The starting design is a nanobody (VHH) modelled against an Lrp/AsnC family transcriptional regulator from Clostridia. All structures and binding effects described here are computed predictions, not laboratory measurements.

Target sequence: MEKLLKILEGNARISLEDMATMINEAPETVAMKMDQMQKAHIINGYRALIDWEKAGVAHVQAIIELRVTPRRDCGFDEVAATIANFEEVDSVLLMSGGYDLSLVVKGTSFQDIALFVAKRLSPIEGVLSTATHFVLKTYKKDGVLYGDEMKDEREYQ

Starting nanobody: EVQLVESGGGLVQPGGSLRLSCAASGFTVSTSYMAWFRQAPGKEREFVAESPSADKINYGASVVGRFTMSRDDSKNTVYLQMNSLRAEDTAVYYCAAQVEVRPGSFEFYWGQGTLVTVSS

Here is the predicted structure of the unmutated complex.
Amino acid sequence: MEKLLKILEGNARISLEDMATMINEAPETVAMKMDQMQKAHIINGYRALIDWEKAGVAHVQAIIELRVTPRRDCGFDEVAATIANFEEVDSVLLMSGGYDLSLVVKGTSFQDIALFVAKRLSPIEGVLSTATHFVLKTYKKDGVLYGDEMKDEREYQ
Amino acid sequence: EVQLVESGGGLVQPGGSLRLSCAASGFTVSTSYMAWFRQAPGKEREFVAESPSADKINYGASVVGRFTMSRDDSKNTVYLQMNSLRAEDTAVYYCAAQVEVRPGSFEFYWGQGTLVTVSS
Repeated sequence: MEKLLKILEGNARISLEDMATMINEAPETVAMKMDQMQKAHIINGYRALIDWEKAGVAHVQAIIELRVTPRRDCGFDEVAATIANFEEVDSVLLMSGGYDLSLVVKGTSFQDIALFVAKRLSPIEGVLSTATHFVLKTYKKDGVLYGDEMKDEREYQ
Repeated sequence: EVQLVESGGGLVQPGGSLRLSCAASGFTVSTSYMAWFRQAPGKEREFVAESPSADKINYGASVVGRFTMSRDDSKNTVYLQMNSLRAEDTAVYYCAAQVEVRPGSFEFYWGQGTLVTVSS
């Protein structure tokens, strides 16, 4: 189980045959295990890692720190679930540090994100404070390098 | 330190007018997102008016045509002129700001509120 998941985390487009070879199992058994893991929410999905700047599409992100009032019977879960339902919100994490929830929010401009925070997040009951940090450049995310600086060396040879 | 202090609330009769003030310190109003919200007892905070930039002001549907938001940059103050007041306008009115505290980093601040009561 752990070996299959580690291989898949590094290459989600691996063929069943190649995976089966690497873990020494029949391809049909590998397919059944992956289906069972997806139904059990051990595998929650697959996602392309896109450099939107290179694609020529307006796409910006911000990291938002929230302090929230925990609820006695569910802690932070109710507020986190409410926030997770916003399409603009790409990530919601419970933090151990000086703030309670960390969000990643996406939009087409920093102005759109700033307005989302002011009009949709900050007024939510239980949200005590927000701090928004615009992502100015992505160097590495989810184990993947971004930006032309890593590739420009080949162009100048 | 960022602070927002509202004033000008009070008791007013239906159809009356009131002007709220929000004095800001620790940041510059003219370059910040400024807004007014209100909260009636037992209800969620409701958007009233916003000024995302110096030359743009938007209003909530329940107050458009009756309320006017403005700024006085020399006093670092924003105002909410409330006309044709109704009983449903009774609420605590909050000034709010989204302030750039470092390049690319913003924090959202609330004032403590001023009570407006519309009653005969």

Residues are numbered sequentially along each chain, not by an antibody scheme. The binder's CDR3 runs alongside a target strand, with G104, F106 and F108 making backbone hydrogen bonds to target F134, T132 and T130, respectively. On the neighbouring target helix, binder Y33 rests against L115 and A118, binder P52 touches L115, binder Q98 hydrogen-bonds to the backbone of A114, and binder E50 forms a salt bridge with K119. Framework residues F37 and W110 lie against target P123.

Each variant is made from, and compared with, the best design so far, called the template.

## Variant 1: S105G

S105G, in CDR3, is predicted to weaken binding greatly. The serine hydrogen-bonds to target H133, and without it the nanobody cannot be placed reliably. Glycine removes the hydroxyl and loosens the backbone, either of which could unsettle the strand pairing.

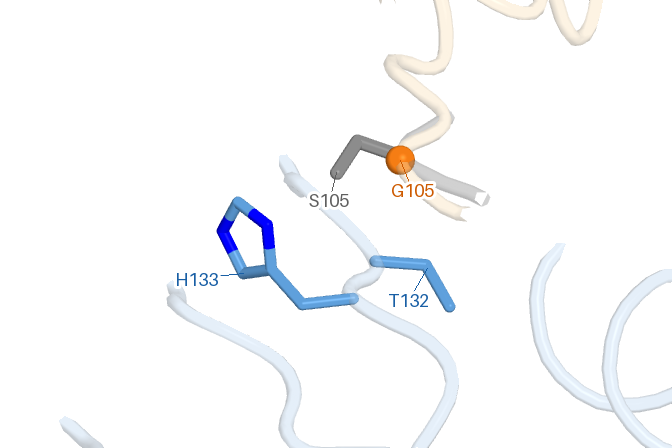
S105G beside target T132 and H133, with the old side chain in gray, the new residue in orange and target residues in blue. Dashes in these pictures mark polar contacts in a single prediction; the text counts only contacts that most of the models share.

## Variant 2: F106H

The CDR3 mutation F106H is predicted to be tolerated, with no clear gain, so the template stays. Like phenylalanine, histidine lies against target F134 and keeps the backbone bond to target T132. A smaller, more polar ring can apparently do the same job.

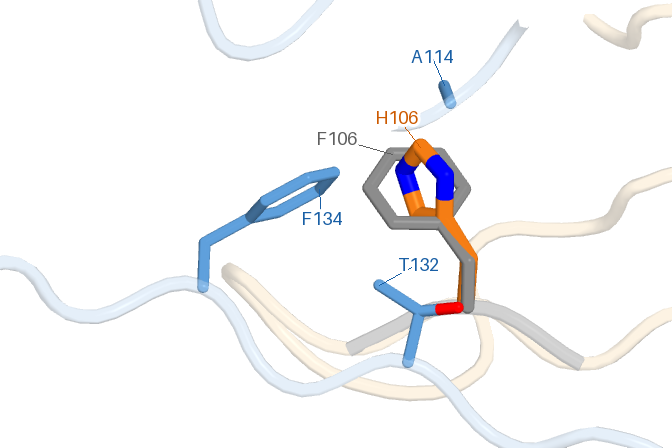
F106H with target A114, T132 and F134.

## Variant 3: F108L

The calculation's verdict on F108L, further along CDR3, is that it is strongly disfavored. The original ring sits against target A118 and S122 while its backbone pairs with target T130, linking helix and strand. The variant has no dependable pose, which suggests that leucine, although hydrophobic, lacks the size or flat shape needed here.

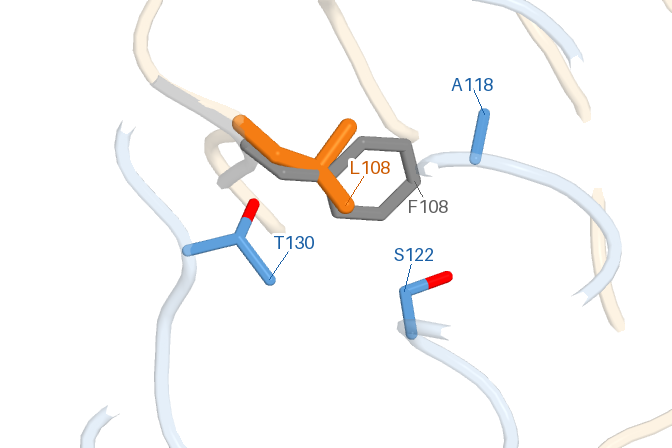
F108L with target A118, S122 and T130.

## Variant 4: Y33T

With Y33T in CDR1, the nanobody is expected to be a much weaker binder. Tyrosine covers target L115 and A118, a nonpolar patch that the short, branched threonine probably cannot reach. The modelled complex is too uncertain to show what threonine does instead.

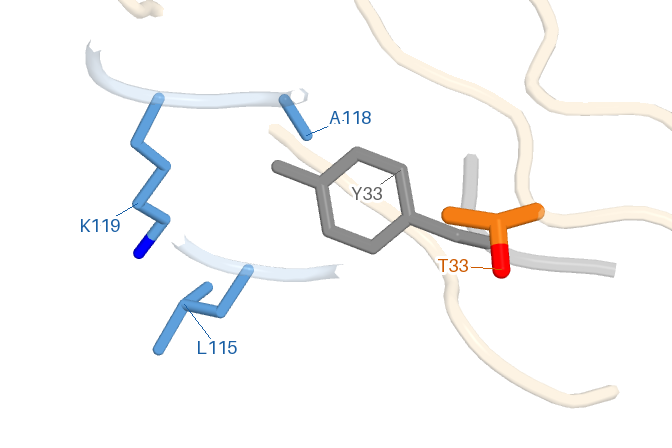
Y33T near target L115, A118 and K119.

## Variant 5: Y33R

Y33R is predicted to be severely damaging, and no trustworthy arrangement emerges. Arginine has the length that threonine lacks, but brings a positive charge to a nonpolar patch near target K119. Both substitutions remove the aromatic ring, the simplest shared explanation.

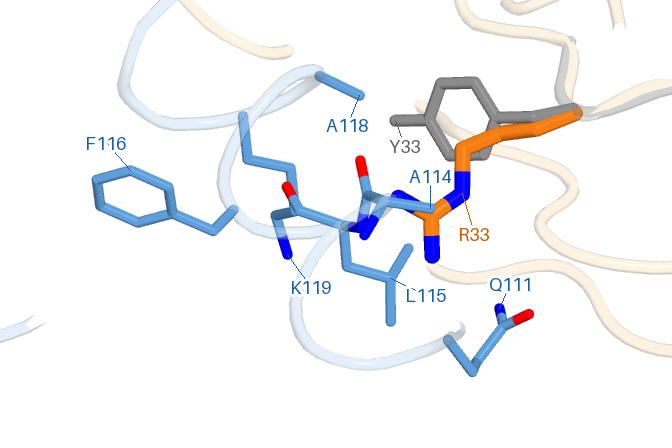
Y33R laid onto the template's pose, with target Q111, A114, L115, F116, A118 and K119.

## Variant 6: Y33E + R102S + F106I

Together, Y33E + R102S + F106I are heavily disfavored by the calculation, and the starting design remains the template. The rings facing target L115, A118 and F134 are gone, as is a CDR3 arginine that only grazes target H133. Losing binder Y33 is a plausible cause, given variants 4 and 5, but the complex is unresolved and the mutations cannot be separated.

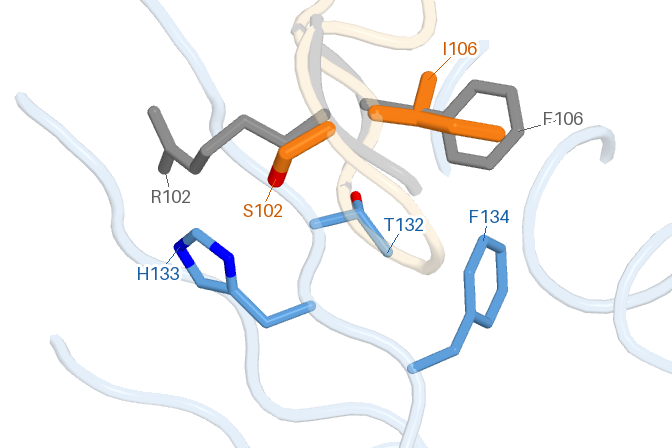
F106I and R102S with target T132, H133 and F134.

## Variant 7: G104Y

G104Y, in CDR3, is predicted to strengthen binding greatly and gives the new template. Glycine offers only its backbone bond to target F134. Tyrosine keeps that bond and lays its ring against target F110, F134 and L136. Covering this hydrophobic cluster likely explains the gain, even though binder Y33 loses touch with target L115.

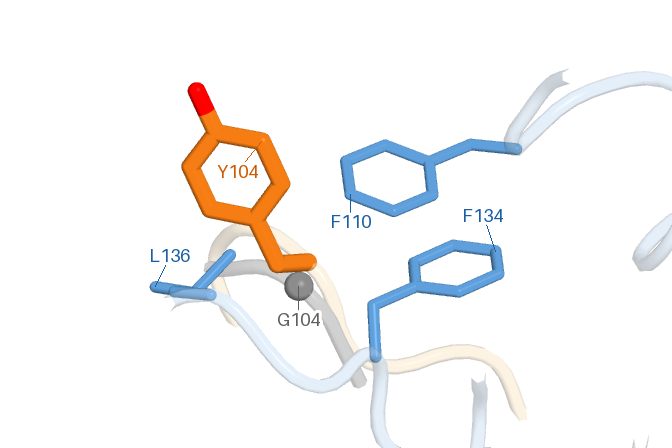
G104Y with target F110, F134 and L136.

## Variant 8: S105L + F106G + F108W

The CDR3 combination S105L + F106G + F108W is expected to be a far weaker binder. It removes the hydroxyl that bonds to target H133, strips a ring from beside target F134, and enlarges the side chain facing target A118 and S122. Any of these could disrupt the strand pairing, and there is no credible pose to tell them apart.

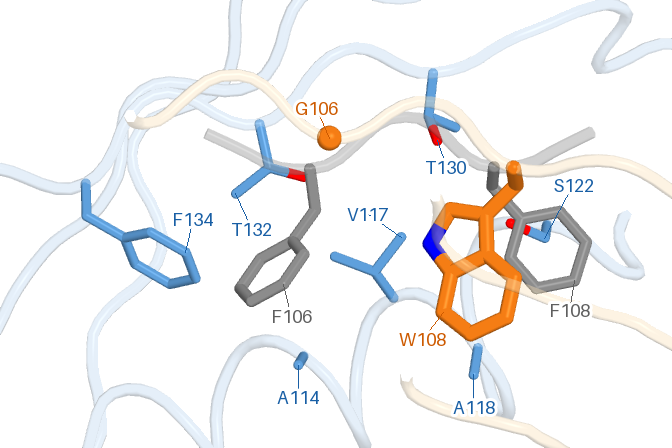
F108W and F106G with target A114, V117, A118, S122, T130, T132 and F134.

## Variant 9: Y33S + Y104F + F108Y

Y33S + Y104F + F108Y is predicted to weaken binding sharply. The new rings at binder positions 104 and 108 retain their predecessors' contacts, but S33 makes no lasting contact where tyrosine meets target A118. Binder Q98 also loses its hydrogen bond to target A114, while binder W110 gains one to target S122. A looser hold on the helix would fit the earlier results at position 33, although the other mutations may contribute.

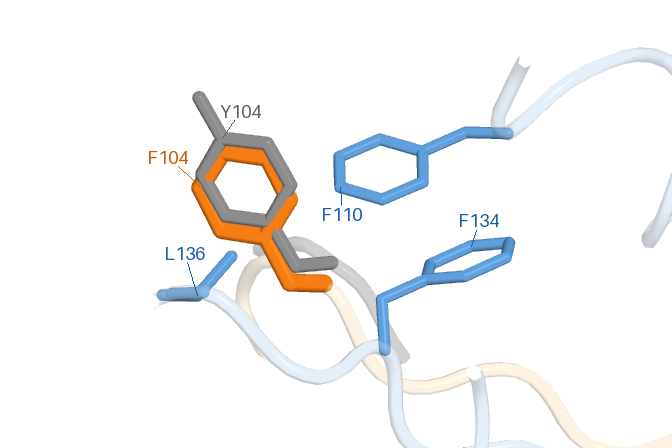
Y104F with target F110, F134 and L136.

## Variant 10: Y104R

On its own, Y104R is predicted to be highly damaging. Arginine preserves the backbone bond and still touches target F134 and L136, but no longer meets target F110. A flexible, charged chain seems a poor cover for this cluster, and new contacts from binder F106 to target A114 and T132 do not compensate.

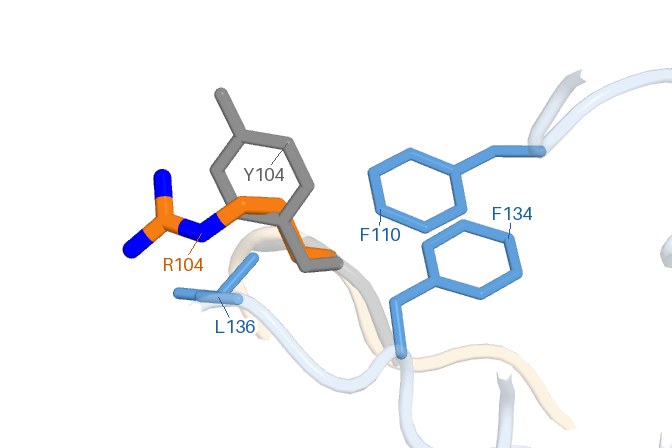
Y104R with target F110, F134 and L136.

## Variant 11: Y104T

Y104T is disfavored by the calculation, so tyrosine stays. Threonine keeps the backbone bond and the contacts with target F134 and L136, and binder F106 picks up target A114. Target F110 is again left out, which points to its importance. The contacts do not explain why threonine costs less than arginine, though its lack of charge may help.

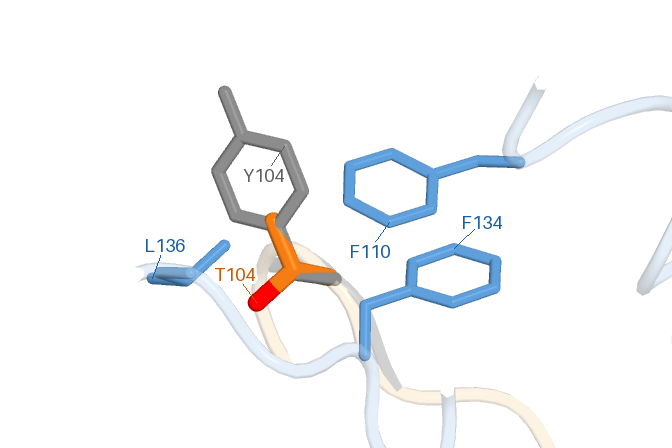
Y104T with target F110, F134 and L136.

## Variant 12: F106M

F106M is predicted to be advantageous and is carried forward. Methionine retains the backbone bond to target T132 and the contact with target F134, and adds packing against target A114, V117 and T132. Its flexible, nonpolar chain may settle between helix and strand more readily than a rigid ring.

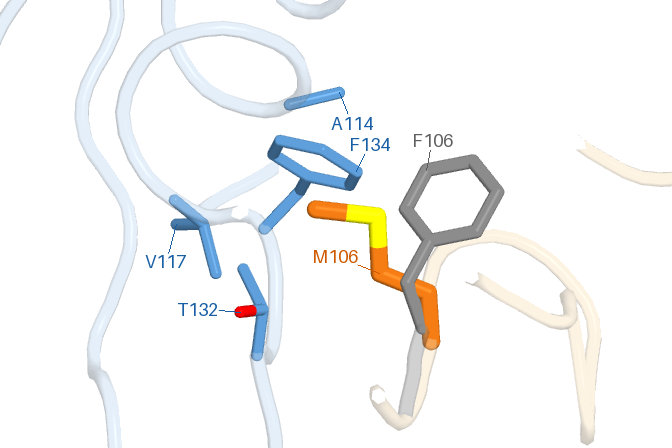
F106M with target A114, V117, T132 and F134.

## Variant 13: E107M

E107M, in CDR3, leaves predicted binding essentially unchanged and is not adopted here. Either side chain rests on target A131, so the negative charge appears dispensable. Binder M106 loses contact with target V117, and the template's hydrogen bond from framework Q39 to target E125 disappears, without evident net cost.

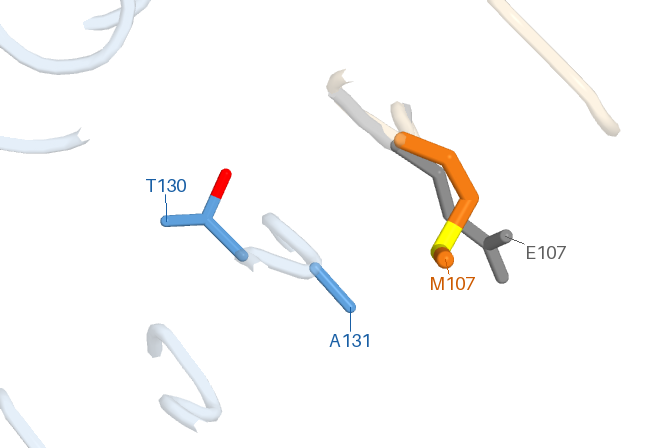
E107M with target T130 and A131.

## Variant 14: P52R + M106L + E107M

Carrying P52R + M106L + E107M, the nanobody is expected to be a stronger binder and becomes the template. In CDR2, P52 has by now no consistent target contact, whereas arginine reaches target L115, despite lying near the like charge of target K119. Binder L106 keeps the backbone bond and touches target A114 and F134, but gives up packing on target V117 and T132. Binder M107 stays against target A131.

The added helix contact may help, but no single mutation can be credited. Only E107M has been tested alone, and it makes little difference.

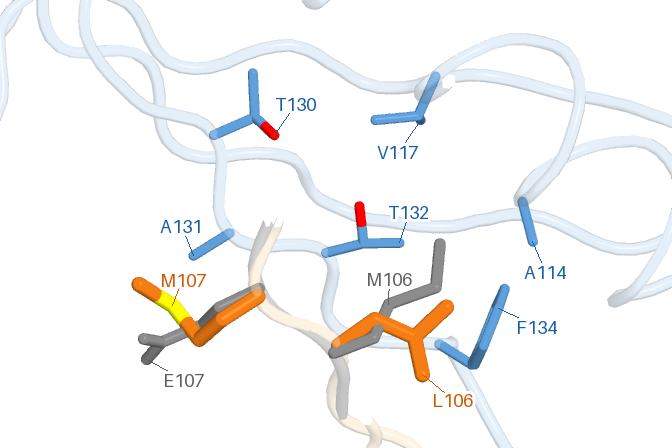
M106L and E107M with target A114, V117, T130, A131, T132 and F134.

## Variant 15: M107F

M107F is predicted to weaken binding, so methionine is retained. Phenylalanine keeps the contact with target A131 and adds one with target H133, so the contacts do not explain the loss. The ring might crowd that histidine, the hydrogen-bond partner of binder S105.

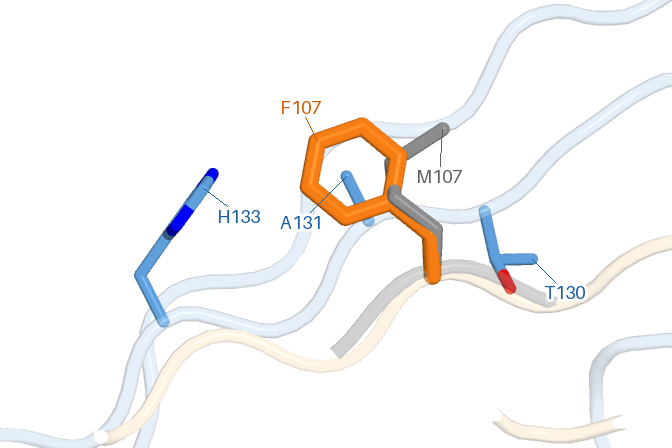
M107F with target T130, A131 and H133.

## The final design

The best design overall is variant 14, which carries P52R + G104Y + F106L + E107M relative to the start. It is expected to be a much stronger binder than the starting nanobody, and its interface is modelled with confidence.

Final nanobody: EVQLVESGGGLVQPGGSLRLSCAASGFTVSTSYMAWFRQAPGKEREFVAESRSADKINYGASVVGRFTMSRDDSKNTVYLQMNSLRAEDTAVYYCAAQVEVRPYSLMFYWGQGTLVTVSS

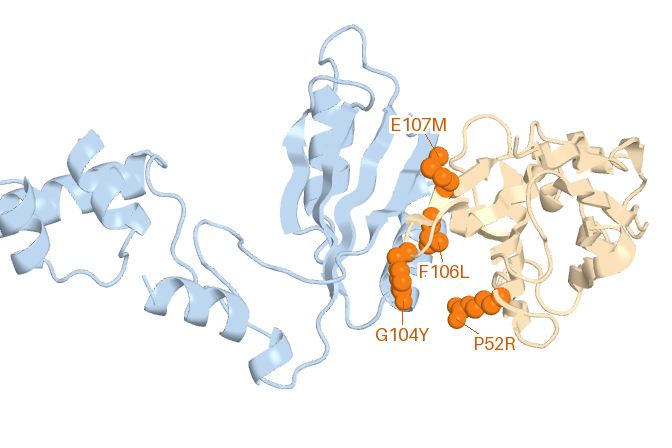
The whole final complex, with the target in pale blue, the binder in pale orange and side chains that differ from the start as orange spheres.

## What this target wants

The predictions favor a CDR3 that pairs its backbone with the target strand from T130 to F134 and covers the nonpolar surface alongside. The clearest gain comes from tyrosine at binder position 104, against target F110, F134 and L136. Binder position 106 is more permissive: histidine matches phenylalanine, methionine improves on it, and leucine serves in the best design. Position 107 accepts glutamate or methionine.

The calculations also favor keeping binder S105 for its hydrogen bond to target H133, and the rings of binder Y33 and F108 against the target helix around A118. The best design has binder R52 on target L115, binder E50 paired with target K119, binder Q98 on target A114, and framework F37 and W110 on target P123, although none of these is tested alone.

In the binder, the predictions argue against short or charged residues at 33 and 104, glycine at 105, phenylalanine at 107 and leucine at 108. Hydrophobicity alone appears insufficient, since each side chain also needs a shape that suits the surface it faces.